Side-chain replacements in a minibinder against an IS110-family transposase

The target was a transposase IS116/IS110/IS902 C-terminal domain-containing protein from Pseudomonadota: MGALCQLHGHAQISRSIPGIGPVAATTLLALMPELGRLSPKQIAALAGLAPFARDSGRFRGQRSILGGRKRVRDALYMGALAAIRHCPRFKTFFQTLRDAGKPFKLALVAVSRKLLVTANAVIRDQIPFHA

The starting binder had 92 residues: SEDYSKLFRVFSLLEPNLYVFPEHRAFFVKFPDREVFESVGITVEEFARLLERFLRERFGESFTLDADDFEAFVEFSSEEDLREFVRLIRGQ

Computed backbone of the complex, before any changes:
């Protein structure tokens, strides 16, 4: 199986995830070759979605996110917004965080991280997402 | 009496990247490229400072702003404040 066939197959199985459309799937696979090969913590940290990134310098800490990782992060934000709107499981997860007092941005980042970890597992295991 | 013309000009150029969530009293904008800010003659930092000043002048302490080189999130205390903010930055 050639690299293009494997990449196409990974893009198709990734689209089973709510909020992950054709563009987002292609973006993740092209810009995160580590997908399916790292632990959940490692993949989240690599994308700049780990919960610890906001420890003190809110504005200054964010300036370290550059280049291709920004495009991954943007794709996941759009995916998260779609998932919250259209998938009861992600909507409930988001709302639980909001009800607990989390700022909108932090709750959105948490959903974005969950989508990335889900995509990592889908690619690793070759099992489509099941709501 | 700060001159906010550059603030509004940047928002007009960012219109496709503006996301409004009334149910969360929240506003999100993605910064596609730094060239938008350069074309207006300000930095992202200057934009963020103007935005914070504008928000404080119009809404007092009834907002939070989280901005970096790539995005800005604003959360308001009420949906009405969000709607007023959106009206102002769209020139309505």
């Amino acid at each position: 199986m050639g690299a293009l066939c494997q990449l196409h197959g990974h893009a198709q199985i990734s689209r089973s995830i709510p909020g992950i459309g054709p563009v987002a799937a292609t973006t993740l696979l092209a810009l995160m070759p580590e997908l399916g090969r790292l632990s959940p913590k490692q993949i989240a940290a690599l994308a700049g979605l780990a919960p610890f990134a906001r420890d003190s310098g809110r504005f200054r800490g964010q300036r370290s996110i550059l280049g291709g990782r920004k495009r991954v992060r943007d794709a996941l934000y759009m995916g998260a917004l779609a998932a919250i709107r259209h998938c009861p499981r992600f909507k409930t997860f988001f709302q639980t965080l909001r009800d607990a007092g989390k700022p909108f941005k932090l709750a959105l980042v948490a959903v974005s991280r969950k989508l990335l970890v889900t995509a990592n597992a889908v690619i690793r295991d070759q099992i489509p997402f099941h709501a | 009496s700060e001159d906010y013309s550059k603030l509004f000009r940047v928002f007009s150029l960012l219109e496709p990247n503006l996301y409004v969530f009334p149910e969360h009293r929240a506003f999100f904008v993605k910064f596609p490229d730094r060239e938008v800010f350069e074309s207006v003659g300000i930095t992202v930092e200057e934009f963020a400072r103007l935005l914070e000043r504008f928000l404080r002048e119009r809404f007092g302490e009834s907002f939070t702003l989280d901005a970096d080189d790539f995005e800005a999130f604003v959360e308001f205390s009420s949906e009405e404040d969000l709607r007023e903010f959106v009206r102002l930055i769209r020139g309505q």

The site was mostly helical, with the target's hydrophobic Tyr77, Met78, Leu81, Phe104 and Leu108 accompanied by acidic Asp74 and basic Arg60, Arg63, Lys70, Arg73, Arg98 and Lys105. The binder met it mainly with strands and loops. All structures and binding outcomes here were computed, not measured.

Carrying Lys30Arg + Leu65Phe + Phe73Asp, the binder was predicted to bind worse than the starting design. No reliable pose emerged. Binder Phe73, on strand 4, had rested against target Tyr77, Phe104, Lys105 and Leu108, while binder Lys30 had touched target Asp74 and binder Leu65 had no lasting contact. Putting a carboxylate into a largely hydrophobic patch was a likely cost, though it was not tested alone.

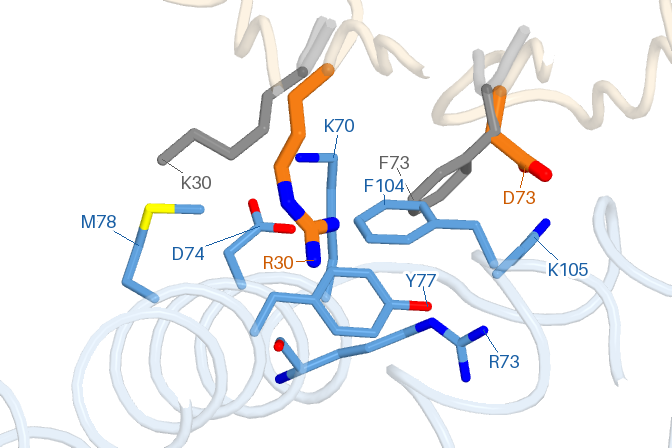
Lys30Arg and Phe73Asp overlaid on the earlier pose near target Asp74, Tyr77 and Phe104, with old side chains gray, new ones orange and target residues blue. The close-ups each come from a single predicted structure, whose polar contacts are dashed; the text goes by what most predictions agree on, which may be fewer bonds.

With His24Ser in place, the modelled binder plausibly bound about as well as the starting design, which was retained. The loop histidine had touched target Phe94 and Phe104, whereas serine reached only Phe104. This suggested that the Phe94 contact contributed little.

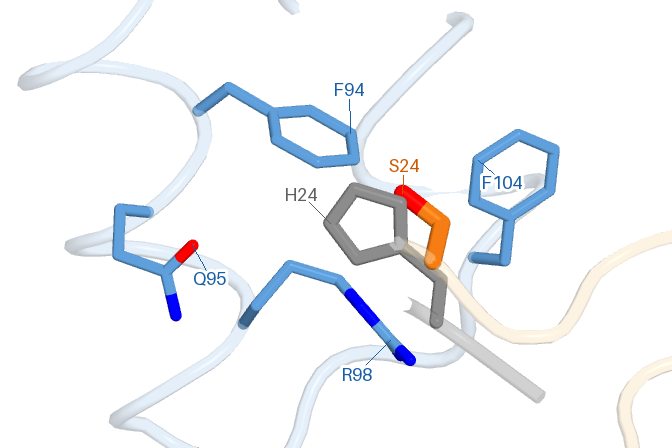
His24Ser beside target Phe94, Arg98 and Phe104.

Predicted binding after Glu75Asp was better than that of the starting design, and this mutant became the best design so far. The shorter acid on strand 4 kept the salt bridge to target Arg98 and the hydrogen bond to the backbone of target Phe104, and now also packed against Phe104. Binder His24 gained a backbone hydrogen bond to target Arg98. Removing a methylene may have let this edge sit more snugly.

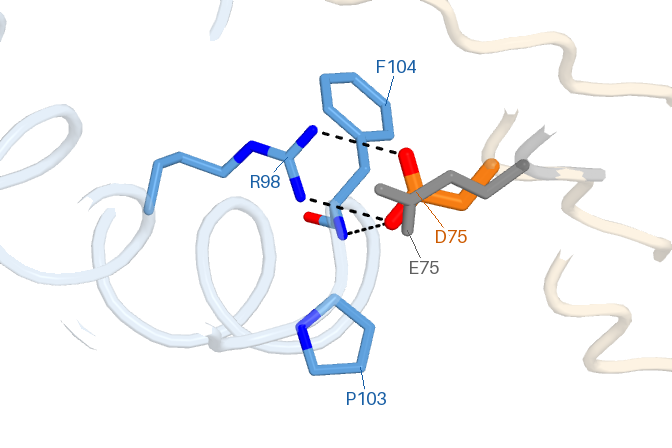
Glu75Asp with target Arg98, Pro103 and Phe104.

Had His24Val + Ala26Val + Lys30Gln gone ahead, the best design so far would have been the better predicted binder by far. The mutant could not be placed with confidence. Binder His24 and Ala26 had both lain against target Phe104, while binder Lys30 only grazed target Asp74. Branched valines might have crowded Phe104, but the three effects could not be separated.

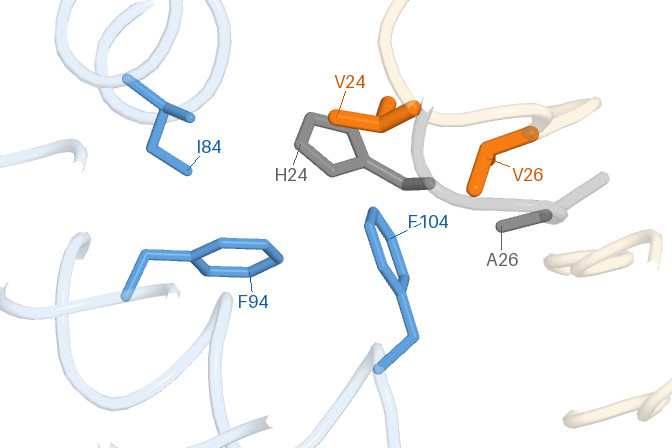
His24Val and Ala26Val near target Ile84, Phe94 and Phe104.

Of the best design so far and the Lys30Trp mutant, the better predicted binder was the former, by a wide margin. The lysine on strand 2 had made only slight contact with target Asp74, yet tryptophan left no dependable pose. Losing so little contact hardly explained that, so perhaps the bulky indole did not fit.

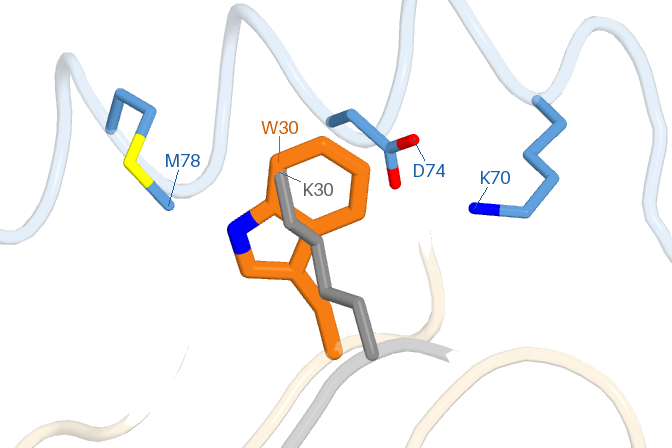
Lys30Trp with target Lys70, Asp74 and Met78.

On a quick pass, Ala67Met seemed binding-neutral in the prediction, and it was not kept. Alanine on strand 3 had no consistent partner, and methionine merely brushed target Arg58, Phe59 and Arg60. A new salt bridge from binder Asp66 to target Arg60 brought no evident net benefit.

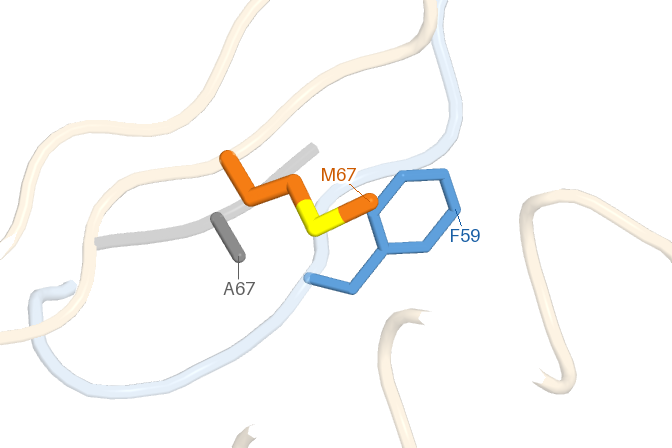
Ala67Met beside target Phe59.

Carrying His24Ser, now on top of Glu75Asp, the binder was predicted to bind better than the best design so far, and the replacement was carried forward. Serine gave up target Phe94 but kept the packing on target Phe104 and the backbone hydrogen bond to target Arg98, and the pose moved. Since the same replacement had been neutral earlier, its value apparently depended on binder Asp75. The contacts alone did not explain the gain.

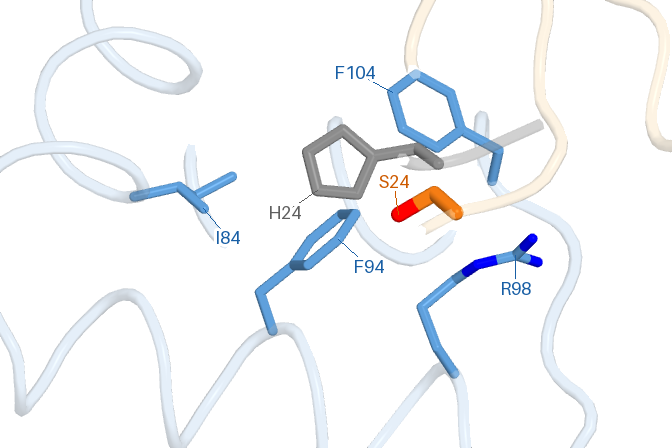
His24Ser among target Ile84, Phe94, Arg98 and Phe104.

With Tyr19Arg + Ala26Trp + Phe70Leu in place, the modelled binder plausibly bound far worse than the best design so far. Its position on the target became uncertain. The original residues had packed against target Met78, Phe104, and Leu66 with Lys70, respectively. Added positive charge facing a basic site, or a large ring where alanine had met Phe104, could have been responsible, but neither was isolated.

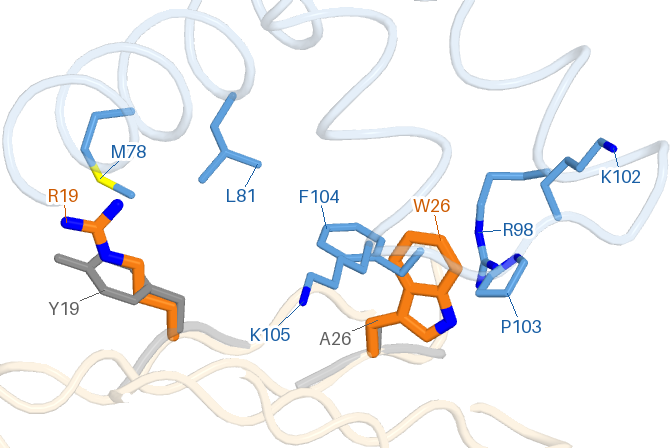
Ala26Trp and Tyr19Arg overlaid on the earlier pose near target Met78, Leu81 and Phe104.

Computed binding after Lys30His + Phe73Ala was far worse than that of the best design so far. No convincing complex formed. Binder Lys30 had scarcely reached target Asp74, whereas alanine at binder position 73 removed the ring that had covered target Tyr77, Phe104, Lys105 and Leu108. Lost packing was a reasonable explanation, although a ring at position 30 had already fared badly on its own.

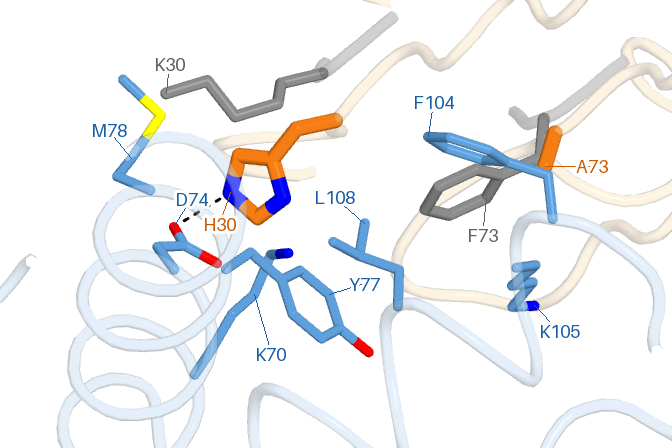
Phe73Ala and Lys30His with target Asp74, Tyr77, Phe104 and Leu108.

Had Phe28His been adopted, the best design so far would have remained much the better predicted binder. Phenylalanine on strand 2 had leaned on target Tyr77, and histidine gave no trustworthy pose. As a lone replacement, it suggested that a smaller, more polar ring could not supply the hydrophobic packing needed here.

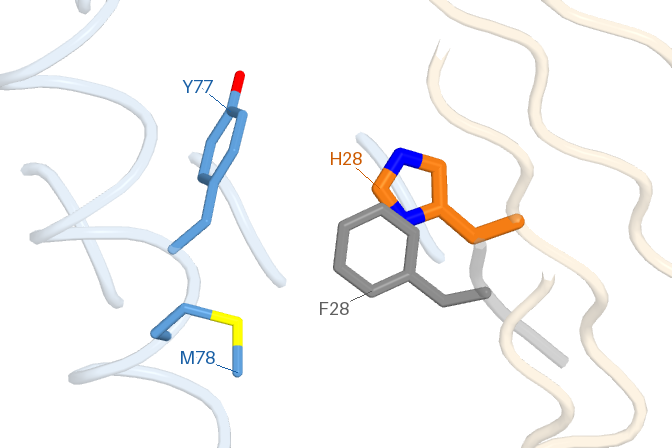
Phe28His beside target Tyr77 and Met78.

Between the best design so far and the Glu71Tyr + Phe73Ser + Asp75Ile mutant, the prediction strongly preferred the former. The mutant had no well-defined placement. Binder Glu71 had formed salt bridges with target Arg73 and Lys105 and a hydrogen bond with target Tyr77, and binder Asp75 had held target Arg98 and the Phe104 backbone. Strand 4 lost both acids and its Phe73 ring at once, so no single loss could be blamed.

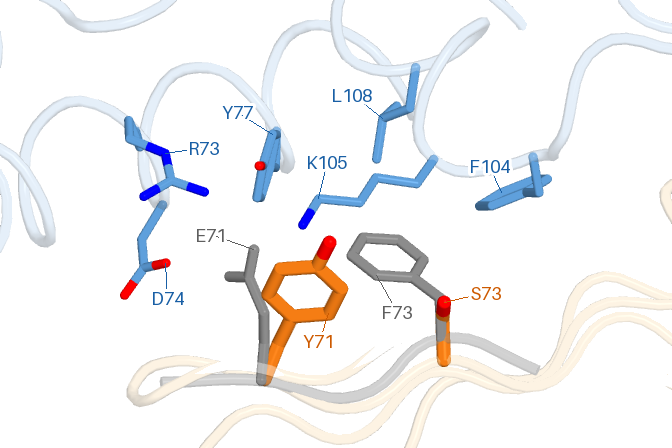
Glu71Tyr and Phe73Ser overlaid on the earlier pose near target Arg73, Tyr77, Phe104 and Lys105.

At a glance, Phe21Met + Phe70Asp seemed to help predicted binding, and both replacements joined the best design so far. Methionine on strand 1 preserved the packing against target Leu81 and Phe104. In the loop, binder Asp70 lost the phenylalanine's contact with target Leu66, stayed against target Lys70 and added a salt bridge to target Arg73. An acid suited that basic patch and may have driven the gain, though methionine could have shared in it.

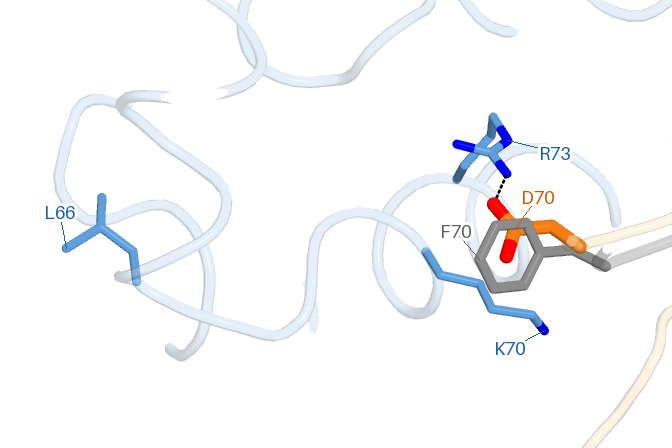
Phe70Asp with target Leu66, Lys70 and Arg73.

Carrying Phe28Met + Ala67Met, the binder was expected to bind far worse than the best design so far. By now binder Phe28 lay against target Met78, Leu81, Phe104 and Leu108, and methionine only skimmed the first two. Binder Met67 lightly touched target Gly57, Arg58 and Phe59, while binder Glu71 lost its hold on target Tyr77 and Lys105. Because Ala67Met alone had been neutral earlier, the missing ring was the likelier cause.

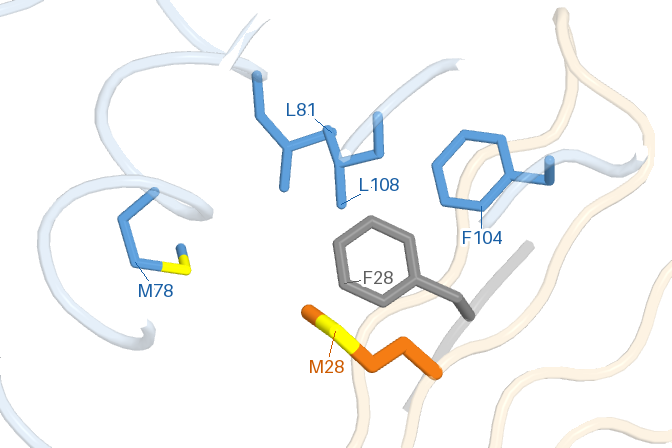
Phe28Met among target Met78, Leu81, Phe104 and Leu108.

With only Ala67Met in place, the modelled binder plausibly bound the same as the best design so far. Methionine settled against target Phe59, where alanine had made no steady contact. The extra packing apparently added little, and alanine stayed.

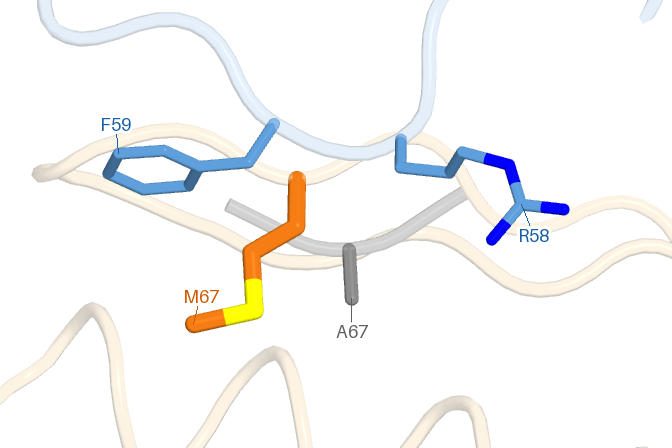
Ala67Met near target Arg58 and Phe59.

Predicted binding after Lys30Leu + Glu71Asn + Ala72Ile was better than that of the best design so far, and all three were kept. Binder Leu30 extended the lysine's contact with target Asp74 to Tyr77 and Met78. Binder Asn71 hydrogen-bonded to target Lys105, giving up the glutamate's salt bridges and Tyr77 contacts but also ending its close approach to the like-charged target Asp74. Neither residue at binder position 72 engaged the target consistently. The pose shifted, and binder Phe73 left target Tyr77. Broader hydrophobic packing and less repulsion may together have outweighed the losses.

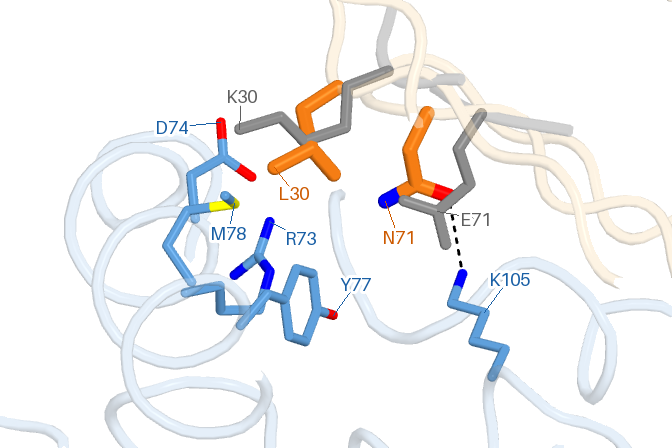
Glu71Asn and Lys30Leu with target Asp74, Tyr77, Met78 and Lys105.

Had Phe31Tyr + Ala67Met gone ahead, the best design so far would have been the far stronger binder in the prediction. The mutant's pose was unresolved. Binder Phe31 had made a backbone hydrogen bond to target Lys70, and binder Ala67 had just grazed target Phe59 and Arg60. The neutral history of Ala67Met pointed toward the added hydroxyl, but a backbone contact did not explain such sensitivity.

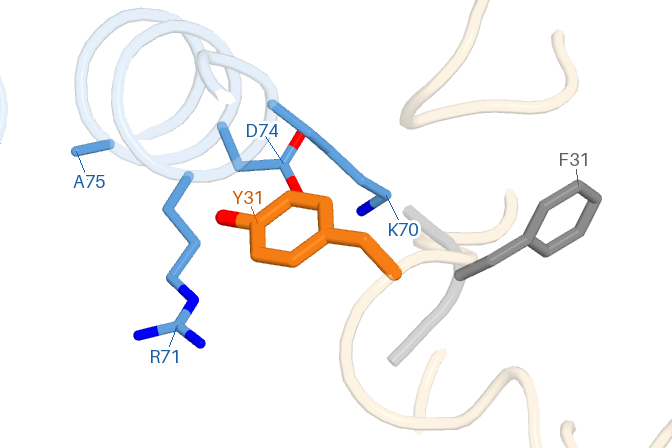
Phe31Tyr overlaid on the earlier pose near target Lys70, Arg71 and Asp74.

Of the best design so far and the Ser24Gln mutant, neither was predicted to be the better binder, so serine remained. Glutamine kept the contact with target Phe104 and the backbone hydrogen bond to target Arg98, adding packing on target Phe94 and a further hydrogen bond to Arg98. The cost of ordering a longer polar side chain may have offset these additions.

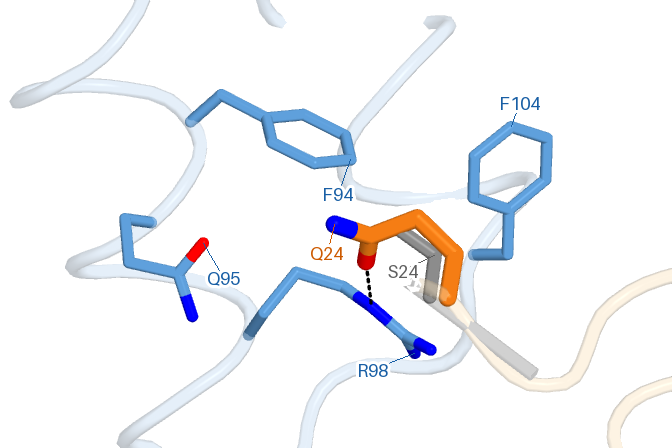
Ser24Gln beside target Phe94, Arg98 and Phe104.

On a quick pass, Tyr19Trp + Ala67Leu + Asn71Gln seemed to hurt predicted binding badly relative to the best design so far. No reliable pose was found. Binder Tyr19 had packed against target Met78, binder Asn71 had hydrogen-bonded to target Lys105, and binder Ala67 had been marginal. Every replacement added bulk, so crowding was possible, but its source could not be located.

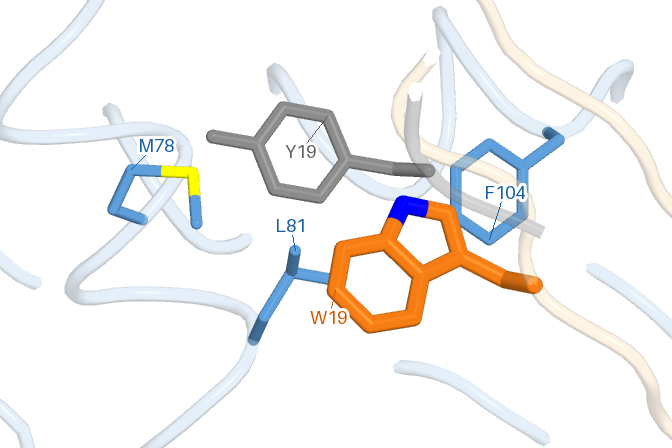
Tyr19Trp overlaid on the earlier pose near target Met78, Leu81 and Phe104.

The best design overall carried Phe21Met + His24Ser + Lys30Leu + Phe70Asp + Glu71Asn + Ala72Ile + Glu75Asp. It had a confidently modelled interface and was predicted to bind far better than the start. Its sequence was: SEDYSKLFRVFSLLEPNLYVMPESRAFFVLFPDREVFESVGITVEEFARLLERFLRERFGESFTLDADDDNIFVDFSSEEDLREFVRLIRGQ

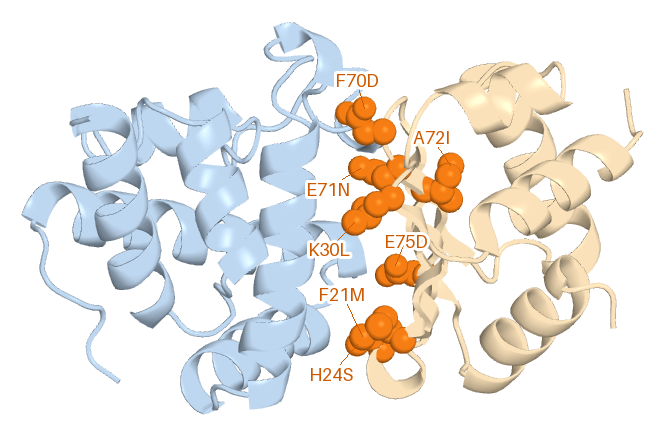
The final complex, with the target pale blue, the binder pale orange and side chains that differ from the start as orange spheres.

Taken together, the predictions favored a hydrophobic strand face centered on target Phe104. Binder Phe28 and Phe73 supplied rings that between them covered target Leu81, Phe104 and Leu108, supported by binder Met21 and a small Ala26. Binder Tyr19 met target Met78, and a medium-sized aliphatic Leu30 met target Tyr77 and Met78.

Around that face, they favored binder acids opposite target bases: Asp75, in preference to glutamate, at Arg98, Asp70 at Arg73, Asp69 at Arg63, and Asp66 and Asp68 at Lys105. Neutral asparagine served at binder position 71, where an acid had approached target Asp74. Serine or glutamine suited binder position 24, and methionine at 67 offered no advantage.

The clearest things to avoid in the binder, according to the predictions, were histidine at 28 and tryptophan at 30, each tested alone. Methionine at 28, loss of the ring at 73, larger residues at 26, and replacement of Tyr19 or Phe31 were also disfavored, though only ever in combination with other changes.